# Substitutions in a nanobody designed against a Pyxidicoccus RelE family toxin

The target is a RelE family toxin from a type II toxin-antitoxin system of Pyxidicoccus. The site is a largely helical surface that mixes charged, polar and nonpolar side chains.

Target sequence: MHPGRIFISQSAEFQLKRLPEDVRLHIETHLENLAAALEQGSPEQLLARLQREDDGFVANVGAALIFFSVDANLRALTVQRLVQVDVQQGGSSR

Starting nanobody (VHH) sequence: EVQLVESGGGLVQPGGSLRLSCAASGSTFSVSVMAWYRQAPGKGRELVAGILRSGRTRYADSVKGRFTISRDNAKNTLYLQMNSLRPEDTAVYYCAFGTDSLTRPSWYSYWGQGTLVTVSS

Numbering is sequential along each chain and follows no antibody scheme. All structures and binding outcomes are predictions, untested by experiment.

Initially, binder Val33, Leu47 and Leu52 gather around target Leu25, while binder Arg56 and Arg58 pair with nearby glutamates. CDR3 covers target His26, His30 and Asn33. Each variant is made from, and compared with, the current lead, at first the starting design.

(1) R58K, in CDR2, is flagged as probably looser in predicted binding than the starting design. Arg58 forms salt bridges with target Glu21 and Glu28 and rests on Leu25, whereas the variant cannot be placed reliably. Lysine is also positive, so charge alone seems insufficient here.

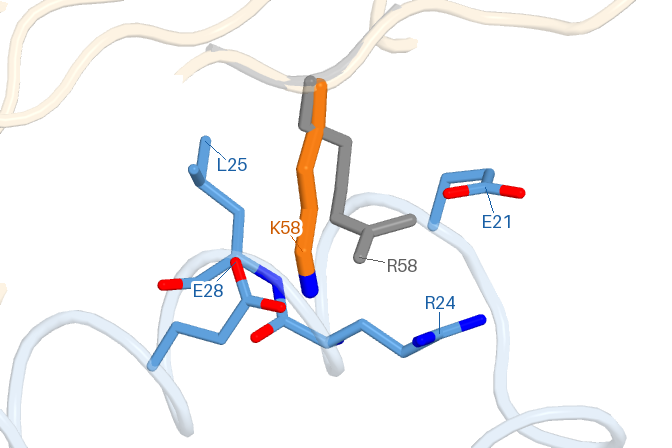
R58K overlaid on the earlier pose, with the old side chain gray, the new one orange and target Glu21, Arg24, Leu25 and Glu28 blue. Dashes in these pictures mark polar contacts in a single prediction; the discussion ignores those that don't recur across predictions.

(2) Should L52Y/R56H be made in CDR2, recognition is expected to deteriorate. Leu52 lies against target Leu25, Glu28 and Glu32, and Arg56 pairs with Glu28. No dependable pose emerges. Either the added hydroxyl or the shorter, mostly neutral histidine could be responsible.

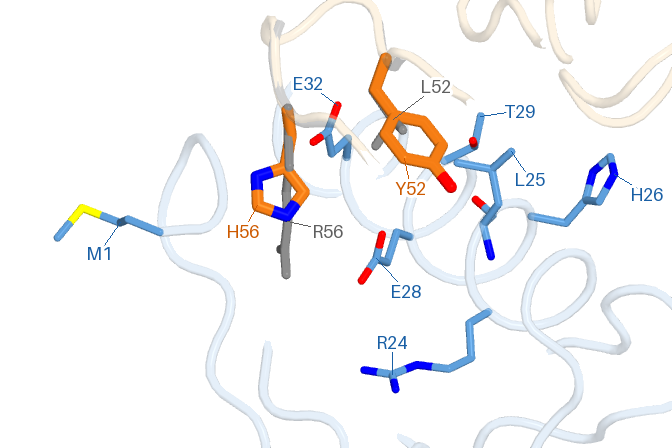
L52Y/R56H on the earlier pose, near target Leu25, Glu28 and Glu32.

(3) In the screen, R58L/Y59I in CDR2 is predicted to strengthen binding. Leu58 gives up two salt bridges but packs against target Arg24 and Leu25, plausibly replacing repulsion from Arg24 with nonpolar contact. Position 59 only grazes target Glu21 before and after. Elsewhere, binder Asp61 gains a backbone hydrogen bond to target Glu21, and binder Trp107 reaches target Asp22. Neither substitution is tested alone, and both enter the current lead.

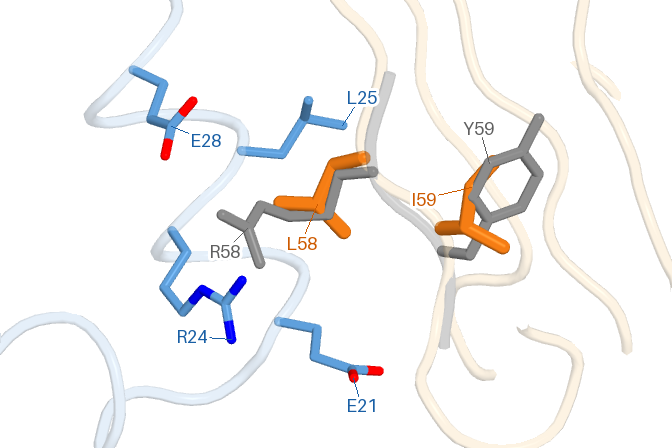
R58L/Y59I with target Glu21, Arg24, Leu25 and Glu28.

(4) As modelled, R56Q appears to compromise binding. Arg56 now bridges target Glu28 and Glu32, but neutral glutamine scarcely reaches Glu28. The pose shifts, and binder Asp100 loses hydrogen bonds to target His30 and Asn33. The charge pairing may therefore help position the whole nanobody.

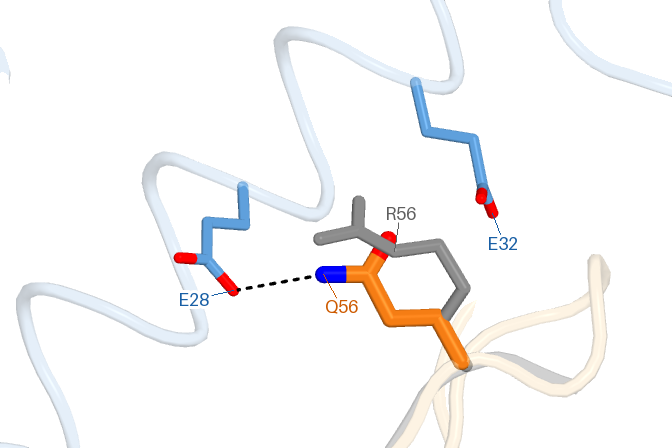
R56Q with target Glu28 and Glu32.

(5) If CDR1 takes on S32T, predicted engagement is severely impaired. Ser32 only brushes target Thr29 in the current lead, and the variant has no reliable pose. So slight a contact does not explain the loss.

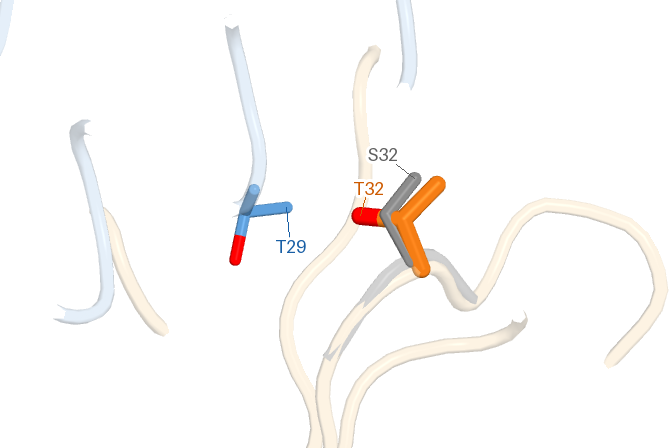
S32T on the earlier pose, beside target Thr29.

(6) R104G/Y108S, in CDR3, is flagged as probably far looser in modelled binding. Arg104 has no lasting target contact and Tyr108 merely grazes target Leu25, yet the variant's placement becomes uncertain. Removing two large side chains might loosen the loop itself.

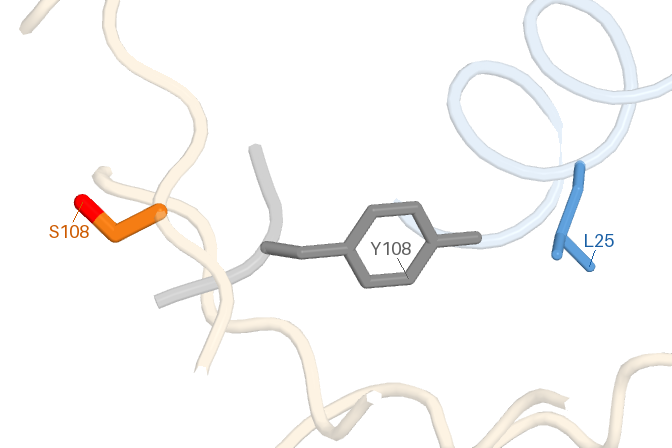
Y108S on the earlier pose, beside target Leu25.

(7) Should V33N be made in CDR1, recognition is expected to deteriorate sharply. Val33 sits against target Leu25 and Thr29, and asparagine yields no credible pose. A polar amide probably suits this patch poorly, since burying it costs hydrogen bonds to water.

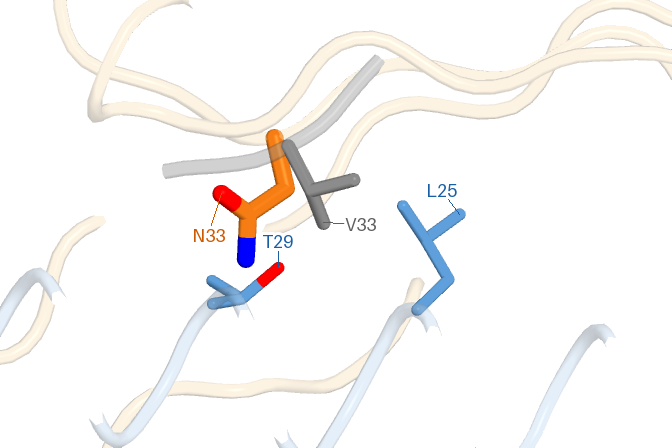
V33N on the earlier pose, with target Leu25 and Thr29.

(8) In the screen, L52F/L102V/R104G is predicted to strengthen binding. In CDR2, Phe52 keeps leucine's contacts with target Leu25, Glu28, Thr29 and Glu32, perhaps covering them more fully. In CDR3, Val102 retains target Asn33 and Leu34 and trades Ala37 for Leu46, while Gly104 skims His30 and Asn60. Binder Tyr37 and Ser54 gain hydrogen bonds to target Asp22 and Glu32, respectively, although binder Asp100 loses those to His30 and Asn33. The credit cannot be divided, and all three substitutions are carried forward.

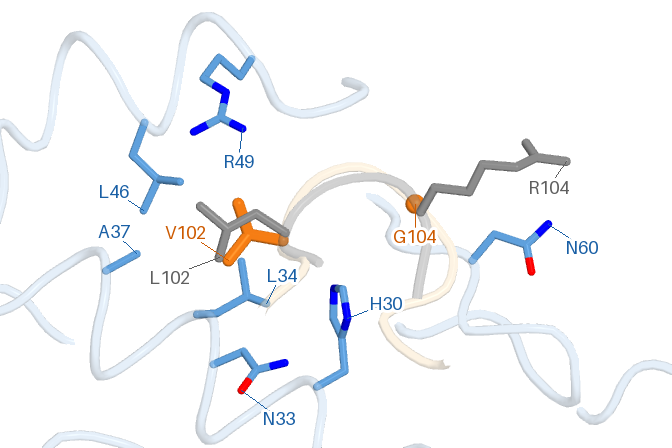
L102V/R104G with target His30, Asn33, Leu34, Ala37, Leu46 and Asn60.

(9) As modelled, G98K in CDR3 appears to boost binding greatly. Gly98 makes no persistent contact, whereas Lys98 lies against target Leu25. No salt bridge appears, suggesting that lysine's hydrocarbon stem fills a gap. Hydrogen bonds form from binder Ser32 to target Asn33 and from binder Asp100 to target His30, while binder Thr99 and Ser101 lose backbone bonds to Asn33. This variant becomes the current lead.

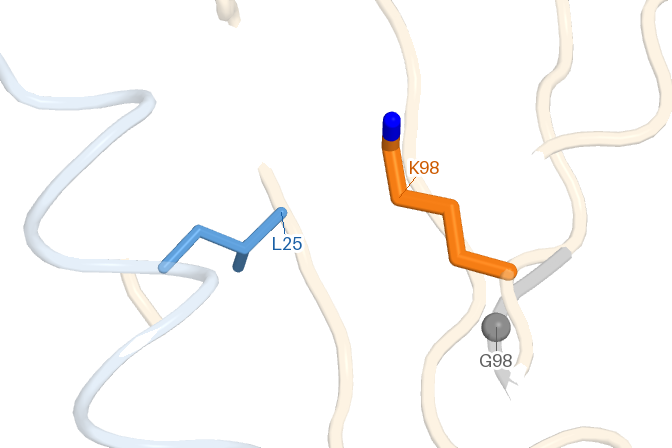
G98K with target Leu25.

(10) If the binder takes on V33N/F52Q/V102Y, predicted engagement is severely impaired. Amides replace two nonpolar partners of target Leu25 and Thr29, and a bulky ring replaces valine beside target Asn33 and Leu34. No reliable pose remains. Given variant 7, V33N may suffice for the loss.

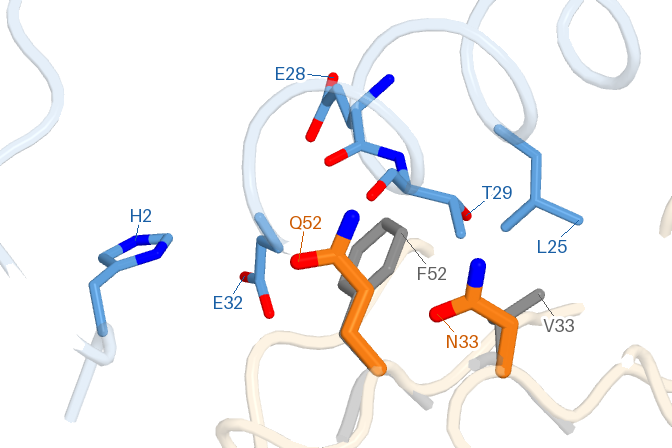
V33N/F52Q on the earlier pose, with target Leu25, Glu28, Thr29 and Glu32.

(11) G50K, in CDR2, is flagged as probably far looser in predicted binding. Gly50 lightly touches target Leu25, and the variant cannot be placed with confidence. Unlike position 98, this position may lack room for a long, charged side chain.

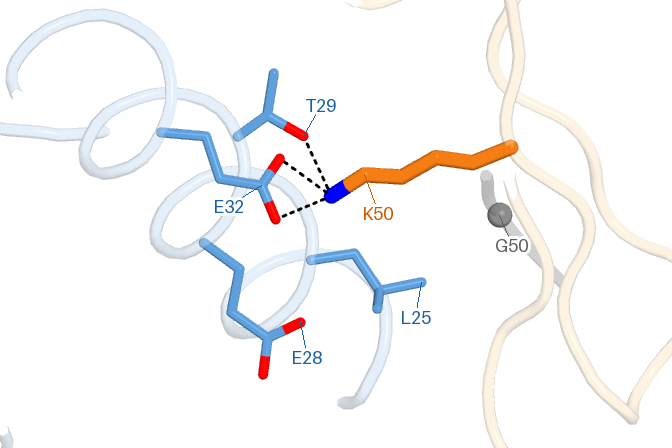
G50K with target Leu25, Glu28, Thr29 and Glu32.

(12) Should S32Q/S54N be made, recognition is expected to deteriorate markedly. Ser32 in CDR1 and Ser54 in CDR2 hydrogen-bond to target Asn33 and Glu32, respectively. The variant docks differently, with neither amide in steady contact, so the original arrangement may favor short hydroxyl side chains.

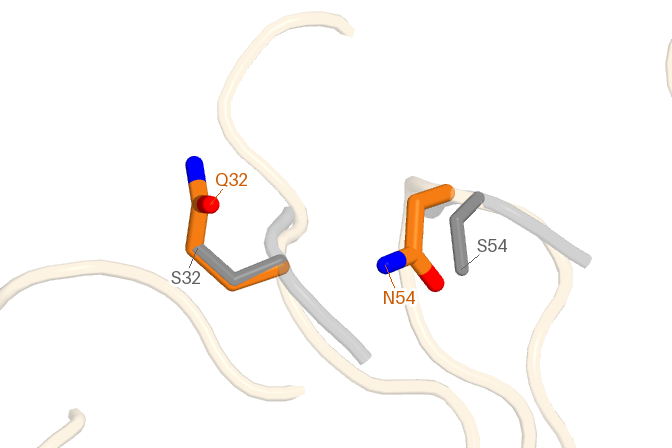
S32Q/S54N with the old binder laid onto the new pose and no target residue near enough to draw.

(13) In the screen, S54V/L58M/D100Q is predicted to weaken binding greatly. The pose changes: Val54, lacking a hydroxyl, loses target Glu32, and Met58 meets target Asp22 and His26 instead of Arg24 and Leu25. Gln100 forfeits aspartate's bonds to target His30 and Asn33 and just grazes Arg24. Lost hydrogen bonds are a plausible cause, though no substitution is isolated.

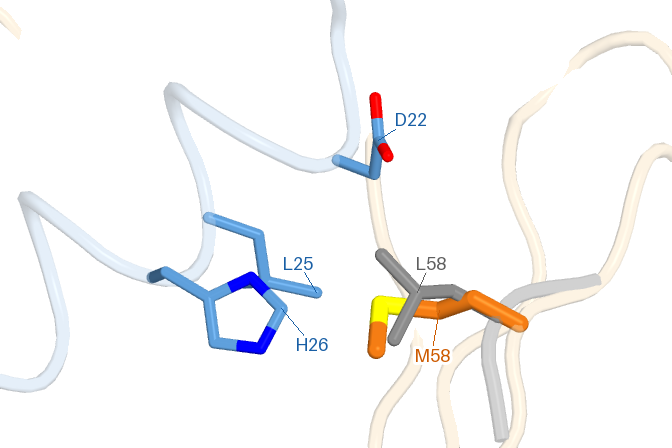
L58M with target Asp22, Leu25 and His26, the old binder laid onto the new pose.

(14) As modelled, S101H/W107P in CDR3 appears to compromise binding severely. Position 101 remains marginal beside target His30 and Asn33. Trp107, however, covers target Leu25, His26 and Thr29, and proline keeps none of these contacts. Losing the broad indole is the likelier cause, possibly compounded by proline's constrained backbone.

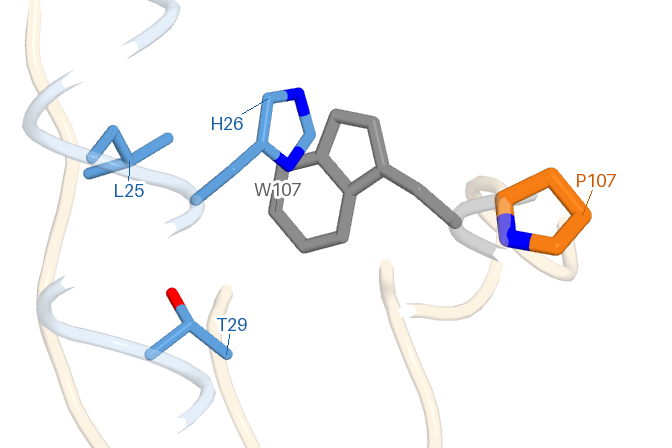
W107P with target Leu25, His26 and Thr29.

(15) If the binder takes on A35Y/F52Y, predicted engagement is greatly impaired. Ala35 in CDR1 just reaches target Leu25, against which Phe52 also packs, and the variant's pose is uncertain. Crowding at position 35 or a buried hydroxyl at 52 could account for this.

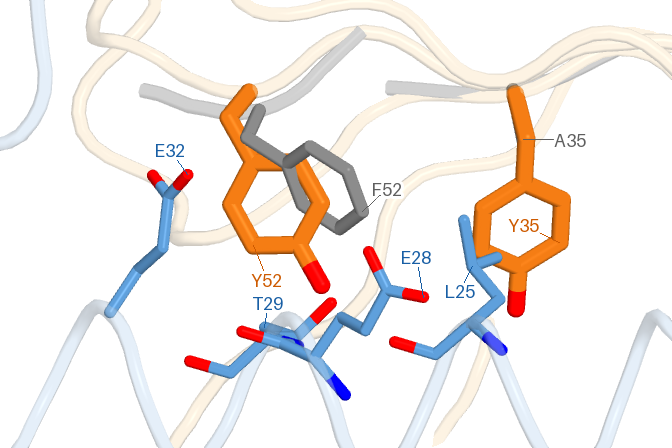
A35Y/F52Y on the earlier pose, with target Leu25, Glu28, Thr29 and Glu32.

(16) F52R/V102P/T103N is flagged as probably far looser in computed binding. It replaces the ring over target Leu25, the valine against target Leu34 and the threonine that hydrogen-bonds to target Arg49, leaving no trustworthy pose. Despite nearby glutamates, position 52 may need nonpolar bulk more than charge, but the CDR3 changes could equally be at fault.

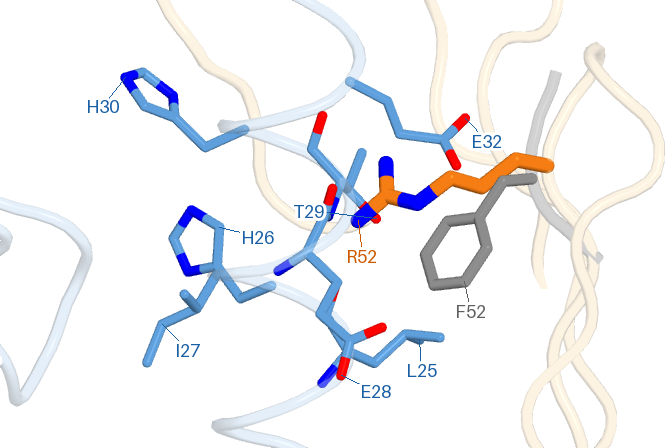
F52R on the earlier pose, near target Leu25, Glu28, Thr29 and Glu32.

(17) Should A35I/L58Q/W107H be made, recognition is expected to deteriorate steeply. All three original residues border target Leu25, Ala35 only lightly, and the variant has no dependable placement. More polar side chains at 58 and 107 probably erode the nonpolar cover, and Ile35 may crowd it.

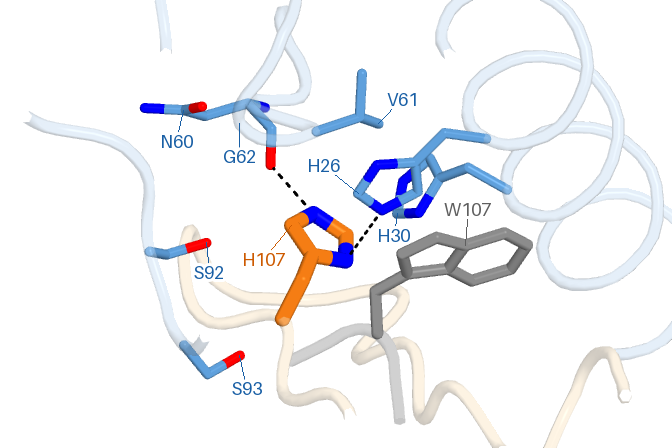
W107H near target His26, His30, Val61 and Gly62.

(18) In the screen, S32R/S101G is predicted to leave binding about unchanged. In a different pose, Arg32 exchanges serine's hydrogen bond to target Asn33 for a salt bridge with Glu28, while lying against like-charged target Arg24. Gly101 loses only marginal contacts. Gains and losses may cancel, and the current lead is retained.

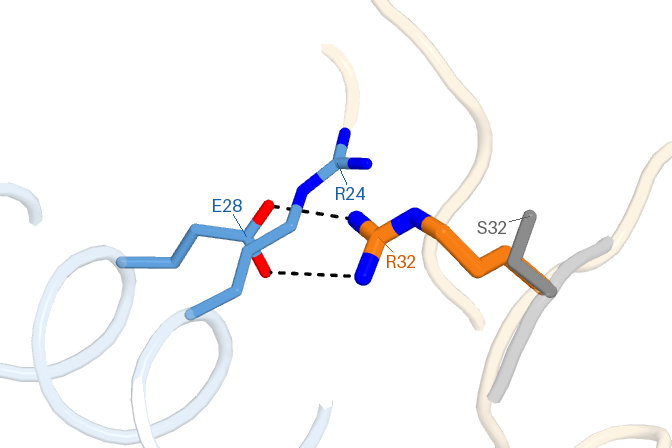
S32R with target Arg24 and Glu28, the old binder laid onto the new pose.

(19) As modelled, R56Y appears to compromise binding severely. Arg56 rests on target His2 and pairs with Glu28 and Glu32, whereas tyrosine gives no reliable pose. As with glutamine, losing the positive charge is the probable reason.

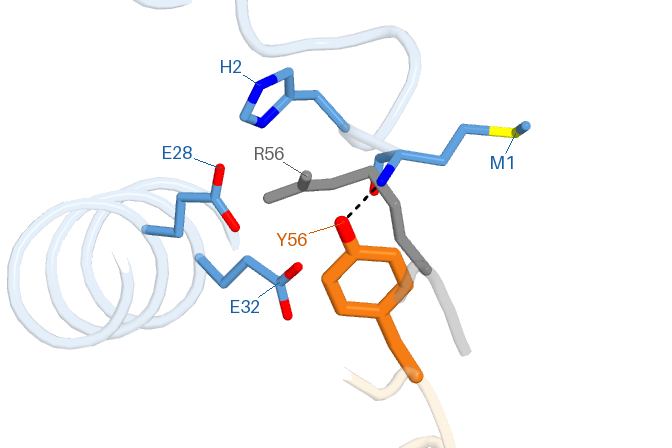
R56Y with target Met1, His2, Glu28 and Glu32.

The best design overall is variant 9, which carries L52F/R58L/Y59I/G98K/L102V/R104G. Its interface is modelled with confidence, and its predicted binding is far better than that of the starting design.

Final sequence: EVQLVESGGGLVQPGGSLRLSCAASGSTFSVSVMAWYRQAPGKGRELVAGIFRSGRTLIADSVKGRFTISRDNAKNTLYLQMNSLRPEDTAVYYCAFKTDSVTGPSWYSYWGQGTLVTVSS

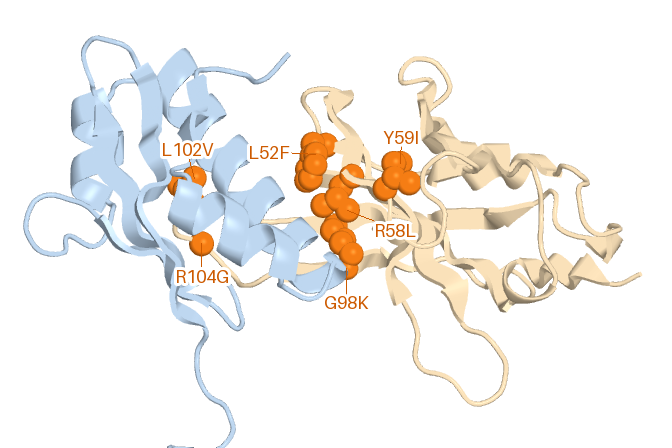
The final complex, with the target pale blue, the binder pale orange and side chains that differ from the start as orange spheres.

The predictions favor a binder that surrounds target Leu25 and the adjacent helix surface with nonpolar groups: Val33, Leu47, Phe52, Leu58, Trp107 and the stem of Lys98. G98K is the only gain traced to a single substitution. Around this core they favor a positive Arg56 facing target Glu28 and Glu32, and a compact nonpolar residue at binder position 102 against target Leu34. Hydrogen bonds from binder Ser32, Tyr37, Ser54, Asp100 and Thr103 reach target Asn33, Asp22, Glu32, His30 and Arg49, respectively.

Among single substitutions, the predictions disfavor neutral residues at binder position 56, asparagine at 33, threonine at 32 and lysine at 50 or 58. Combined variants suggest, less firmly, avoiding polar residues at 52, added bulk at 35 and loss of the tryptophan at 107.